The target is a bacterial arylamine N-acetyltransferase.

Target sequence: MDVDIAAYCARIGVSGVLPPTAATLRRLHRAHMLAVPFENLDIHWGRPIVLEEARLFEKLVTQGRGGFCYEQNGLFAMVLRALGFTVDLLEARVGAKPWEDSLPWDHLTLQVTLKERWLADVGFGDGFREPLLLDEAGPQAHADGVWRVEHDGCEGLHSSLTAAGDWKPEYRFRLQPCKLTDFTPGCEHHQHSPESHFTQKRVCSLATETGRITLSDLCLIETEGFPTRTPAASTESGNVRRRERDLADEAEFLQLLRERFGIEKL

Starting nanobody, numbered sequentially rather than by an antibody scheme: EVQLVESGGGLVQPGGSLTLSCAASGSNLRILLMAWYRQAPGKKRELVAGIVSNGITLYADSVKGRFTISRDNAKNSVYLQMNSLRAEDTAVYYCAVQDASRSGRLHWGQGTLVTVSS

Structure prediction before any mutation:
């Protein structure tokens, strides 16, 4: 399909020339995550999620919705390719379990090949907001966190640094390129299995300039701050502050969804 | 451009101690991470210790409990106190920093040799 780049740019609030460079990739990655919510609402509204490029564009761009990993990274890959980037879709599996013990097609992440190779992921939820260097095995400090990517050329591990200075595994991945339709079994599992956390609870979450806002069913969660900011006064509890509030009812949930995320239930 | 000036390397006996220092200079620096890496002959360069601008520290398993990293944000300086040194700690030690404008890319010092030998 022909990708309407102008419509995508309007959706994420980006203008100007977009050459296929590392600077453009970083700019689009961040702008996308600040504009397009991570959400699983269609699963709870009984609307099938089908991994077709035209459907992803219609939902996330034209209708102003969000999505979960397959939809987000499927759209992002489509747009990057239309801009002249070389993009590979990679199979990932969330958590620290050995690959063979993890759910196949559990997560979709991206490799973008420029002068350097980049790991891109706008669909993990509360993950890195700018792409990571794929071939840098040491810590990669960003404004939003300290990240790590390790691999042996075939299999990799993405991790985040905790406040305690320990590495938390986020997902394993393989460098073998995949097609969007290869992820259909994982997407179907997450839409239907009672064992998937995506069927158990509605989530809508969006990165903000200073933190994150999340609706988790009838709970509003707001976080402020990032792990890599210069330490605040010694009396503060860490660099991230979290507030939670119970919502009164479904009407309030739908109101917040519209007002804070730009999403209408139609 | 960032410039890194390392000091403190040398020859030390097993069980001895050394302190490495590194000062970063340059215009408009906002340094998110300061770190020490090392490279022994025939081996890949590896992270030894790092310290984030918010004070969070990280250490390679092989040096935990023996090495302590600290930083002085006002001076853009990082220090590595190395205690209970072992022969396998012999390497060229490199200061490295990541500033906010480089998206995870490292600026490297020239390296300082540490030799642990009887």
């Amino acid at each position: 399909m022909d990708v309407d780049i102008a419509a995508y740019c309007a959706r994420i609030g980006v203008s100007g020339v977009l050459p296929p460079t590392a600077a453009t990739l970083r700019r689009l990655h961040r702008a996308h995550m600040l504009a397009v919510p991570f959400e699983n609402l269609d699963i709870h509204w009984g609307r099938p999620i089908v991994l077709e490029e035209a459907r992803l564009f219609e939902k996330l761009v034209t209708q102003g919705r969000g999505g979960f990993c397959y939809e987000q990274n499927g759209l992002f890959a489509m747009v990057l390719r239309a801009l002249g980037f070389t993009v590979d879709l990679l199979e990932a599996r969330v958590g620290a379990k050995p690959w063979e013990d993890s759910l196949p097609w559990d997560h979709l992440t991206l490799q973008v090949t420029l002068k350097e190779r980049w790991l891109a992921d706008v669909g993990f939820g509360d993950g890195f907001r700018e792409p990571l260097l794929l071939d840098e095995a040491g810590p990669q400090a960003h404004a939003d966190g300290v990240w790590r990517v390790e691999h042996d050329g075939c299999e990799g591990l993405h991790s985040s640094l905790t406040a305690a200075g320990d590495w938390k595994p986020e997902y394993r991945f393989r460098l073998q390129p995949c097609k969007l339709t290869d992820f259909t079994p994982g997407c179907e599992h997450h839409q239907h299995s009672p064992e998937s956390h995506f069927t158990q609870k509605r989530v809508c979450s969006l990165a903000t300039e200073t933190g994150r806002i999340t609706l988790s069913d009838l709970c509003l969660i707001e976080t402020e701050g990032f792990p890599t900011r210069t330490p605040a006064a010694s009396t503060e509890s860490g660099n991230v502050r979290r507030r939670e509030r119970d919502l009164a009812d479904e009407a309030e949930f739908l109101q917040l969804l519209r007002e804070r995320f730009g999403i209408e239930k139609l | 451009e960032v410039q890194l000036v390392e000091s403190g390397g040398g020859l030390v006996q097993p069980g001895g101690s050394l302190t490495l220092s590194c000062a970063a200079s340059g215009s408009n620096l906002r340094i998110l991470l300061m770190a020490w890496y090392r490279q022994a002959p025939g081996k890949k360069r590896e992270l030894v210790a790092g310290i984030v601008s918010n004070g969070i520290t990280l250490y390679a398993d092989s040096v935990k409990g023996r090495f302590t990293i600290s930083r002085d944000n006002a001076k853009n300086s990082v220090y590595l106190q190395m205690n209970s040194l072992r022969a396998e700690d012999t390497a060229v030690y490199y200061c490295a920093v990541q500033d906010a404008s480089r998206s995870g890319r490292l600026h490297w010092g020239q390296g300082t040799l540490v030799t642990v030998s009887s």

All structures and outcomes here are computed predictions, untested by experiment.

## Variant 1

The binder replacements are Leu33 to Ala in CDR1 and Ile56 to Leu in CDR2. Leu33 rests on target Pro139, and Ile56 on target Leu161 and Ala163. The resulting sequence is predicted to bind far more loosely than the starting design, which remains the incumbent. No reliable bound arrangement emerges, so there are no contacts to interpret. Alanine may be too small to cover Pro139, but either replacement could be responsible.

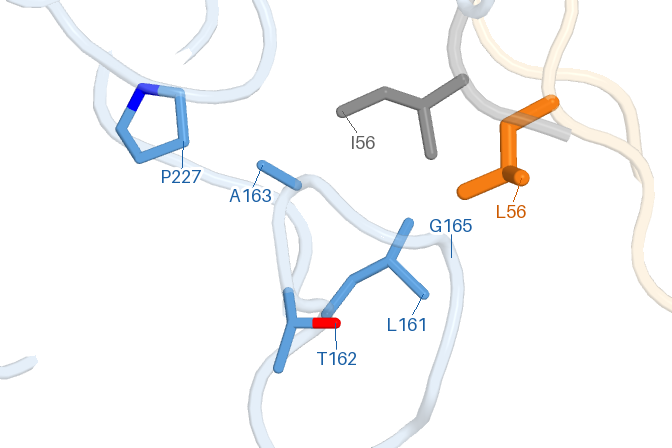
Binder Ile56 to Leu near target Leu161 and Ala163, with the old side chain gray, the new one orange and target residues blue. Each close-up shows one of several predicted models, with close polar atoms joined by dashes; the text goes by what most predictions agree on, which may be fewer bonds.

## Variant 2

Val52 to Thr alters a CDR2 residue touching target Val146 and Thr228. Gln98 to Met alters a CDR3 residue hydrogen-bonded to the target backbone at Pro139 and Ala141. The change badly hurts predicted binding and is dropped. Met98 touches target Gln140 and Ala141 but cannot donate those bonds. The more polar Thr52 leaves Val146, and binder Ser53 loses its bond to the Thr228 backbone. These losses probably add up.

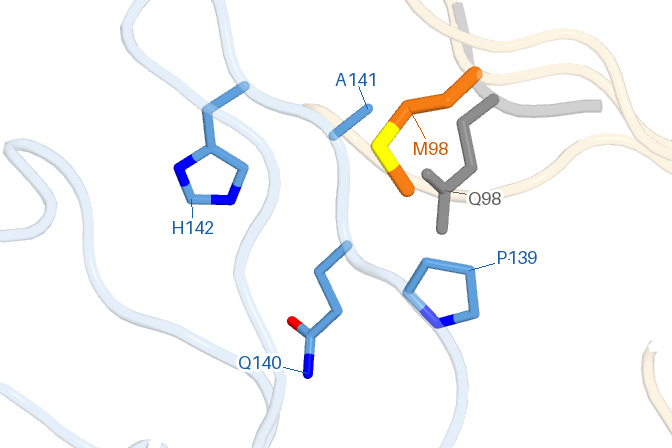
Binder Gln98 to Met beside target Pro139, Gln140 and Ala141.

## Variant 3

Ile56 to Met, over target Leu161 and Ala163, comes with Arg105 to Asn in CDR3. Arg105 forms a salt bridge with target Glu116 and lies against Trp118, close to the like-charged Arg26. The substitutions are about neutral for predicted affinity, and the incumbent stays. Met56 touches target Leu161 and Pro227, while Asn105 only grazes Leu133. Relief of charge repulsion may offset the lost bridge, though nearby CDR2 contacts also shift.

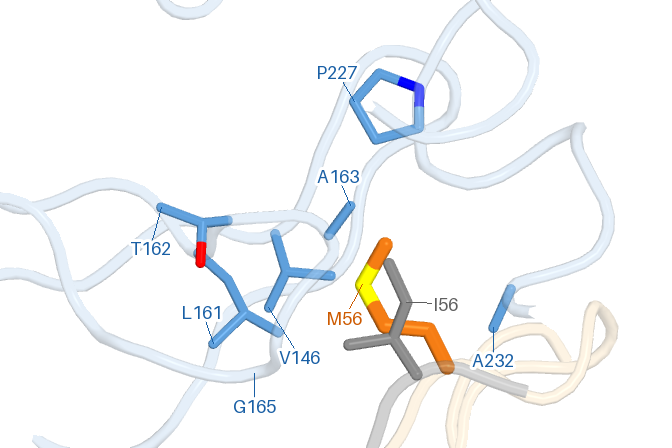
Binder Ile56 to Met near target Leu161, Ala163 and Pro227.

## Variant 4

Ser101 to Asp and Ser103 to Pro both fall in CDR3. Ser101 has no stable contact, and Ser103 only brushes the target around Arg26 and His142. The sequence containing both is predicted to bind more tightly and becomes the incumbent. The Asp101 backbone hydrogen-bonds to Arg26, Pro103 sits against Arg26 and His142, and binder Gly104 gains a bond between its backbone and that of target Ala141. Proline may stiffen the loop, and aspartate may suit the nearby positive charge.

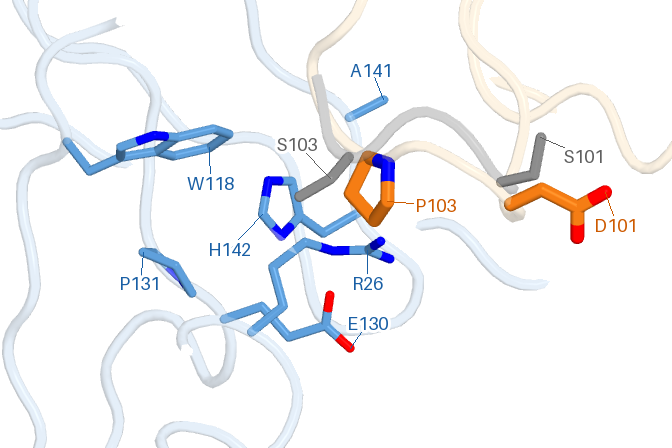
Binder Ser101 to Asp and Ser103 to Pro near target Arg26 and His142.

## Variant 5

Val52 to Phe enlarges the residue facing target Val146 and Thr228, while Arg102 to Gln changes a CDR3 residue that skims target Arg26. The change hurts modelled binding and is discarded. Phe52 reaches target Ala141, Val146 and Leu161 but leaves Thr228, and binder Ile56 loses Leu161. Gln102 still skims Arg26, so crowding by the ring is the likelier cause.

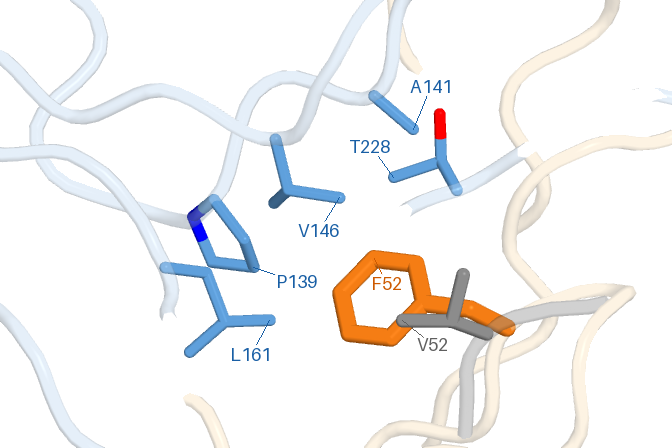
Binder Val52 to Phe among target Ala141, Val146, Leu161 and Thr228.

## Variant 6

Asn54 to Tyr in CDR2 accompanies the reversion Pro103 to Ser. Asn54 hydrogen-bonds to the target's Pro227 backbone, and Pro103 touches target Arg26 and His142. The substitutions reduce predicted affinity and are not kept. Tyr54 spreads along target Thr228 through Pro231 and bonds to the Arg229 backbone. Ser103 trades His142 for target Trp118, and binder Gly104 loses its bond. A looser CDR3 or the missing Pro227 bond could explain the decline.

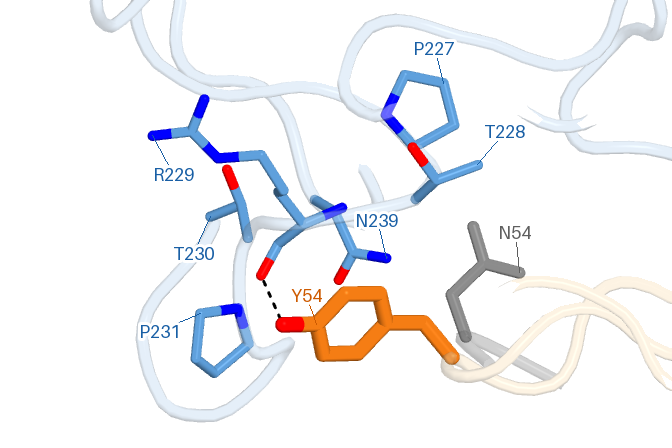
Binder Asn54 to Tyr along target Pro227 through Pro231.

## Variant 7

Arg30 to Asp changes a CDR1 residue with no lasting contact, and Asn54 to Asp changes the one bonded to target Pro227. This sequence is predicted to bind about as tightly as the incumbent, which stays. Asp30 forms a salt bridge with target Arg229. Asp54 touches Pro227, but its side chain lacks a hydrogen-bond donor. The gain and loss may cancel.

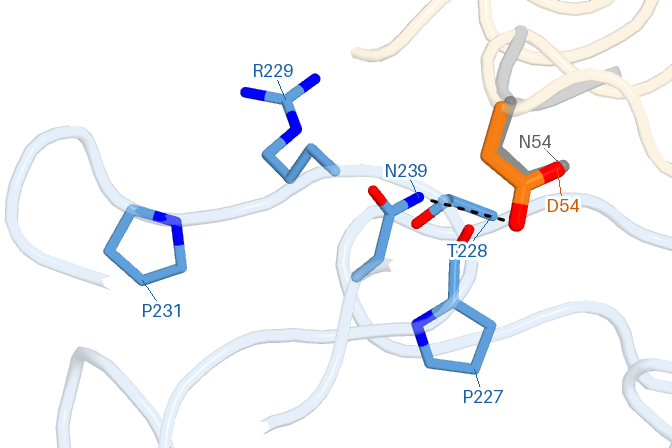
Binder Asn54 to Asp beside target Pro227 and Arg229.

## Variant 8

Val52 to Ile and Leu58 to Lys both lie in CDR2. Val52 meets target Val146 and Thr228, and Leu58 covers target Pro139, Leu161 and Trp167. The change severely hurts predicted binding and is rejected. Ile52 keeps both partners. Lys58 bonds to the target's Gly165 backbone but retains only Trp167, and binder Arg105 leaves target Trp118. Putting a charge on a nonpolar patch is a plausible cost, though the extra bulk at 52 may contribute.

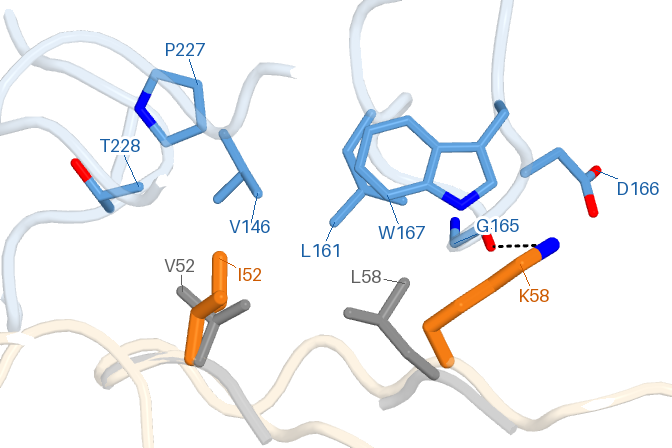
Binder Val52 to Ile and Leu58 to Lys near target Val146, Leu161, Gly165 and Trp167.

## Variant 9

Leu58 to Val shortens the side chain on that same patch, and Arg105 to Lys changes the partner of target Glu116 and Trp118. The substitutions are roughly neutral for computed affinity and are not carried forward. Val58 touches only target Trp167, Lys105 has no stable partner, and binder Gly104 loses its bond. The contacts do not explain why these losses cost so little.

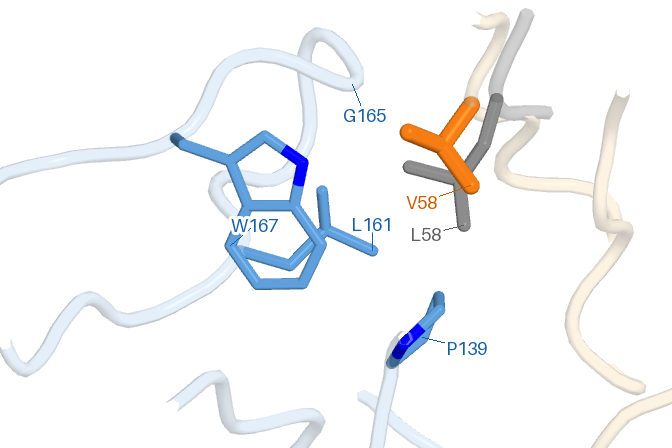
Binder Leu58 to Val near target Pro139, Leu161 and Trp167.

## Variant 10

The replacements are Gln98 to His and Arg105 to Phe. Gln98 bonds to the target backbone at Pro139 and Ala141, and Arg105 pairs with target Glu116. The sequence is predicted to bind more loosely, so the incumbent stands. His98 keeps the bond to Pro139, but both it and binder Gly104 lack bonds to Ala141. Phe105 lies against target Glu116, Trp118 and Leu133. The added packing apparently fails to repay the lost polar interactions.

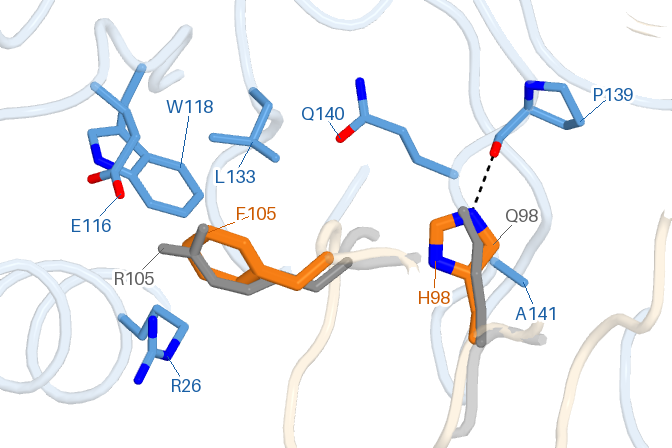
Binder Gln98 to His and Arg105 to Phe near target Glu116, Trp118, Pro139 and Ala141.

## Variant 11

Ile56 to Phe, over target Leu161 and Ala163, is paired with Arg105 to Lys, at target Glu116 and Trp118. The change hurts predicted binding and is set aside. Phe56 retains only Ala163, and Lys105 makes no lasting contact. Since lysine is tolerated in variant 9, a poor fit of the ring against Leu161 is the likelier explanation.

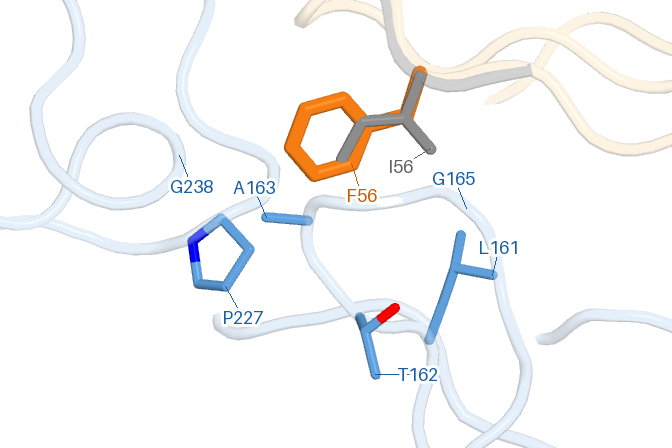
Binder Ile56 to Phe beside target Leu161 and Ala163.

## Variant 12

Asn54 to Tyr returns with Arg105 to Leu, changing the partners of the target's Pro227 backbone and of Glu116 and Trp118. The substitutions reduce modelled affinity and are dropped. Tyr54 again lies along the target loop and bonds to the Arg229 backbone, while Leu105 touches only target Leu133. Both tyrosine variants fall behind, suggesting that broader contact here brings little, although neither tests it alone.

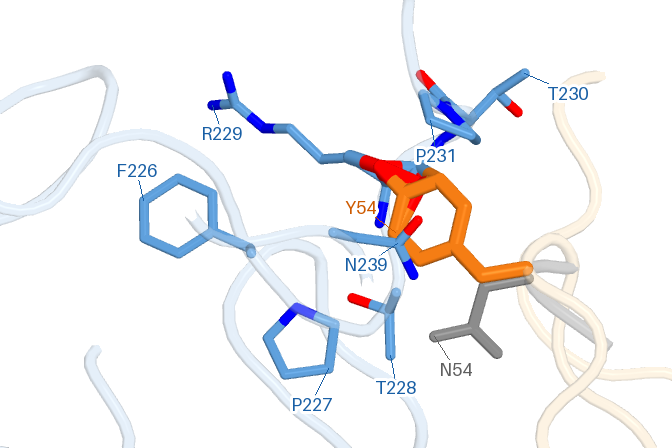
Binder Asn54 to Tyr beside target Pro227, Arg229 and Pro231.

## Variant 13

Asn54 to Asp joins Asp101 to Pro. Asn54 bonds to target Pro227, and the Asp101 backbone to target Arg26. The sequence containing them is expected to bind more loosely and is not kept. Asp54 only grazes the loop around Pro227, and Pro101 has no steady partner. Losing both hydrogen bonds, without the extra salt bridge of variant 7, probably accounts for this.

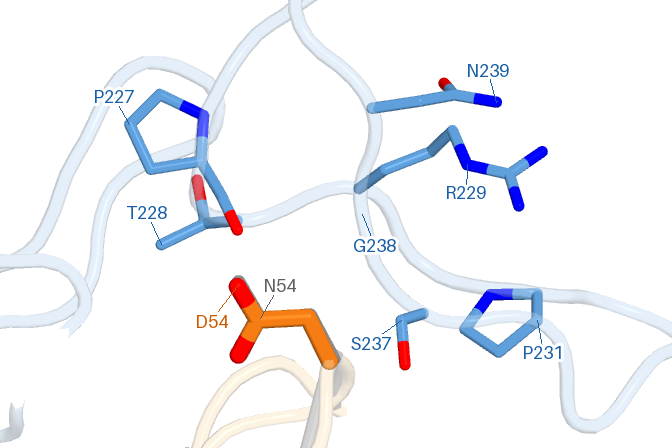
Binder Asn54 to Asp near target Pro227, Arg229 and Gly238.

## Variant 14

Leu33 to Trp enlarges the residue on target Pro139, alongside Arg105 to Lys at target Glu116 and Trp118. The change greatly hurts predicted binding, and the incumbent stays. Trp33 touches target Pro139 and Ala141, and Lys105 keeps the salt bridge but leaves Trp118. Binder Leu58 loses target Leu161, and binder Gly104 loses its bond. The bulky indole may push its neighbours away from the target.

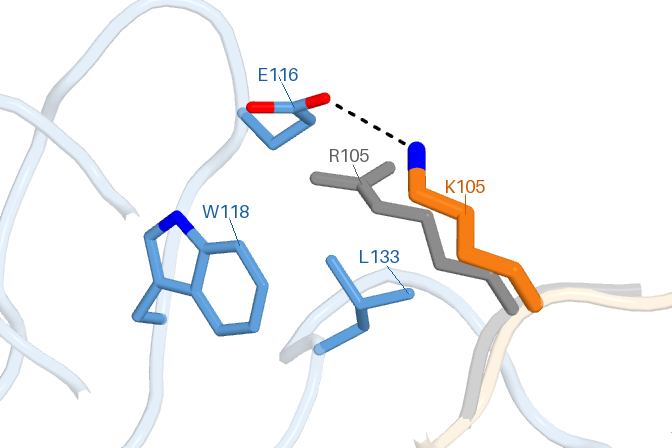
Binder Arg105 to Lys near target Glu116, Trp118 and Leu133.

## Variant 15

Leu58 to Phe, over target Pro139, Leu161 and Trp167, comes with Arg102 to Glu, at the fringe of target Arg26. The substitutions are about neutral for predicted affinity and are not adopted. Phe58 keeps the same partners, and Glu102 has no stable contact. The patch seems to accept an aromatic ring without rewarding it.

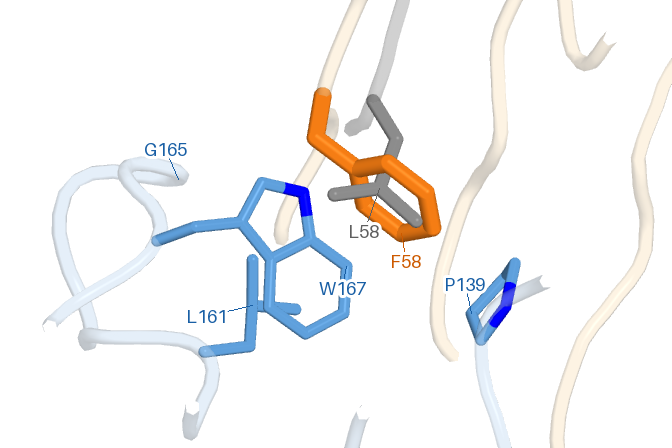
Binder Leu58 to Phe beside target Pro139, Leu161 and Trp167.

## Variant 16

Arg105 to His and Leu106 to Tyr are adjacent in CDR3. Arg105 engages target Glu116 and Trp118, while Leu106 scarcely reaches target Glu136. The sequence containing both is predicted to bind more tightly and becomes the incumbent. His105 hydrogen-bonds to Glu116 and rests on target Trp118 and Leu133. Tyr106 lies against Glu136 and bonds to the target's Pro139 backbone. Both rings combine packing with a polar bond, which probably outweighs the loss of binder Gly104's bond.

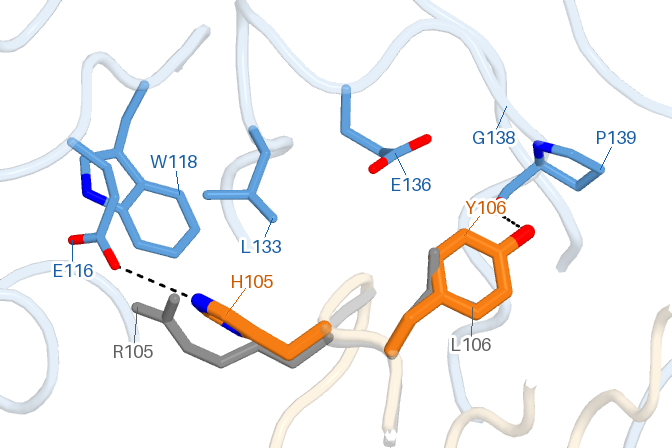
Binder Arg105 to His and Leu106 to Tyr near target Glu116, Trp118, Glu136 and Pro139.

## Final design

Variant 16 is the best overall, with a confidently modelled interface and far better predicted binding than the start. It carries Ser101 to Asp, Ser103 to Pro, Arg105 to His and Leu106 to Tyr.

Final sequence: EVQLVESGGGLVQPGGSLTLSCAASGSNLRILLMAWYRQAPGKKRELVAGIVSNGITLYADSVKGRFTISRDNAKNSVYLQMNSLRAEDTAVYYCAVQDADRPGHYHWGQGTLVTVSS

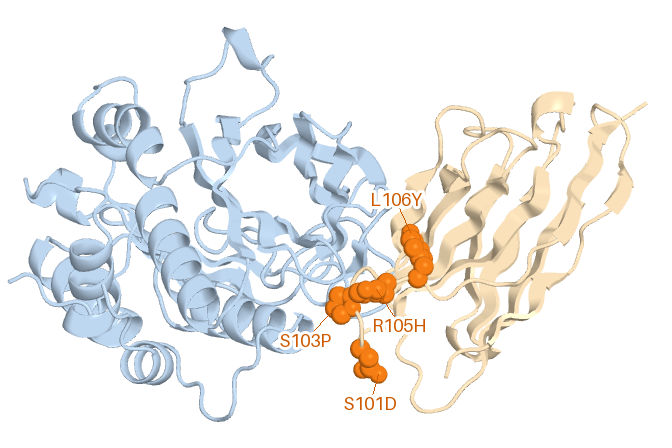
The final complex, with the target pale blue, the binder pale orange and side chains that differ from the start as orange spheres.

## What this target wants

The predictions favor moderately sized nonpolar side chains across the core. Binder Leu32 covers target Ala141 and His142, while Leu33, framework Leu47 and Leu58 gather on target Pro139. Val52 and Ile56 meet target Val146 and Leu161, respectively. Exposed target backbone calls for hydrogen-bonding side chains: binder Gln98 for Pro139 and Ala141, Ser53 for Thr228, and Asn54 for Pro227.

The predicted gains come from CDR3: Asp101 with Pro103 beside target Arg26, and His105 with Tyr106, whose polar rings reach target Glu116 and Pro139. All replacements come in pairs, so individual contributions remain inferences.

The predictions disfavor variants with large rings at binder positions 33, 52, 54 or 56, alanine at 33, lysine at 58, or any tested replacement of Val52 or Gln98. Position 58 appears to tolerate different sizes if it stays nonpolar. Extra contact looks useful mainly where it leaves the core's packing and hydrogen bonds intact.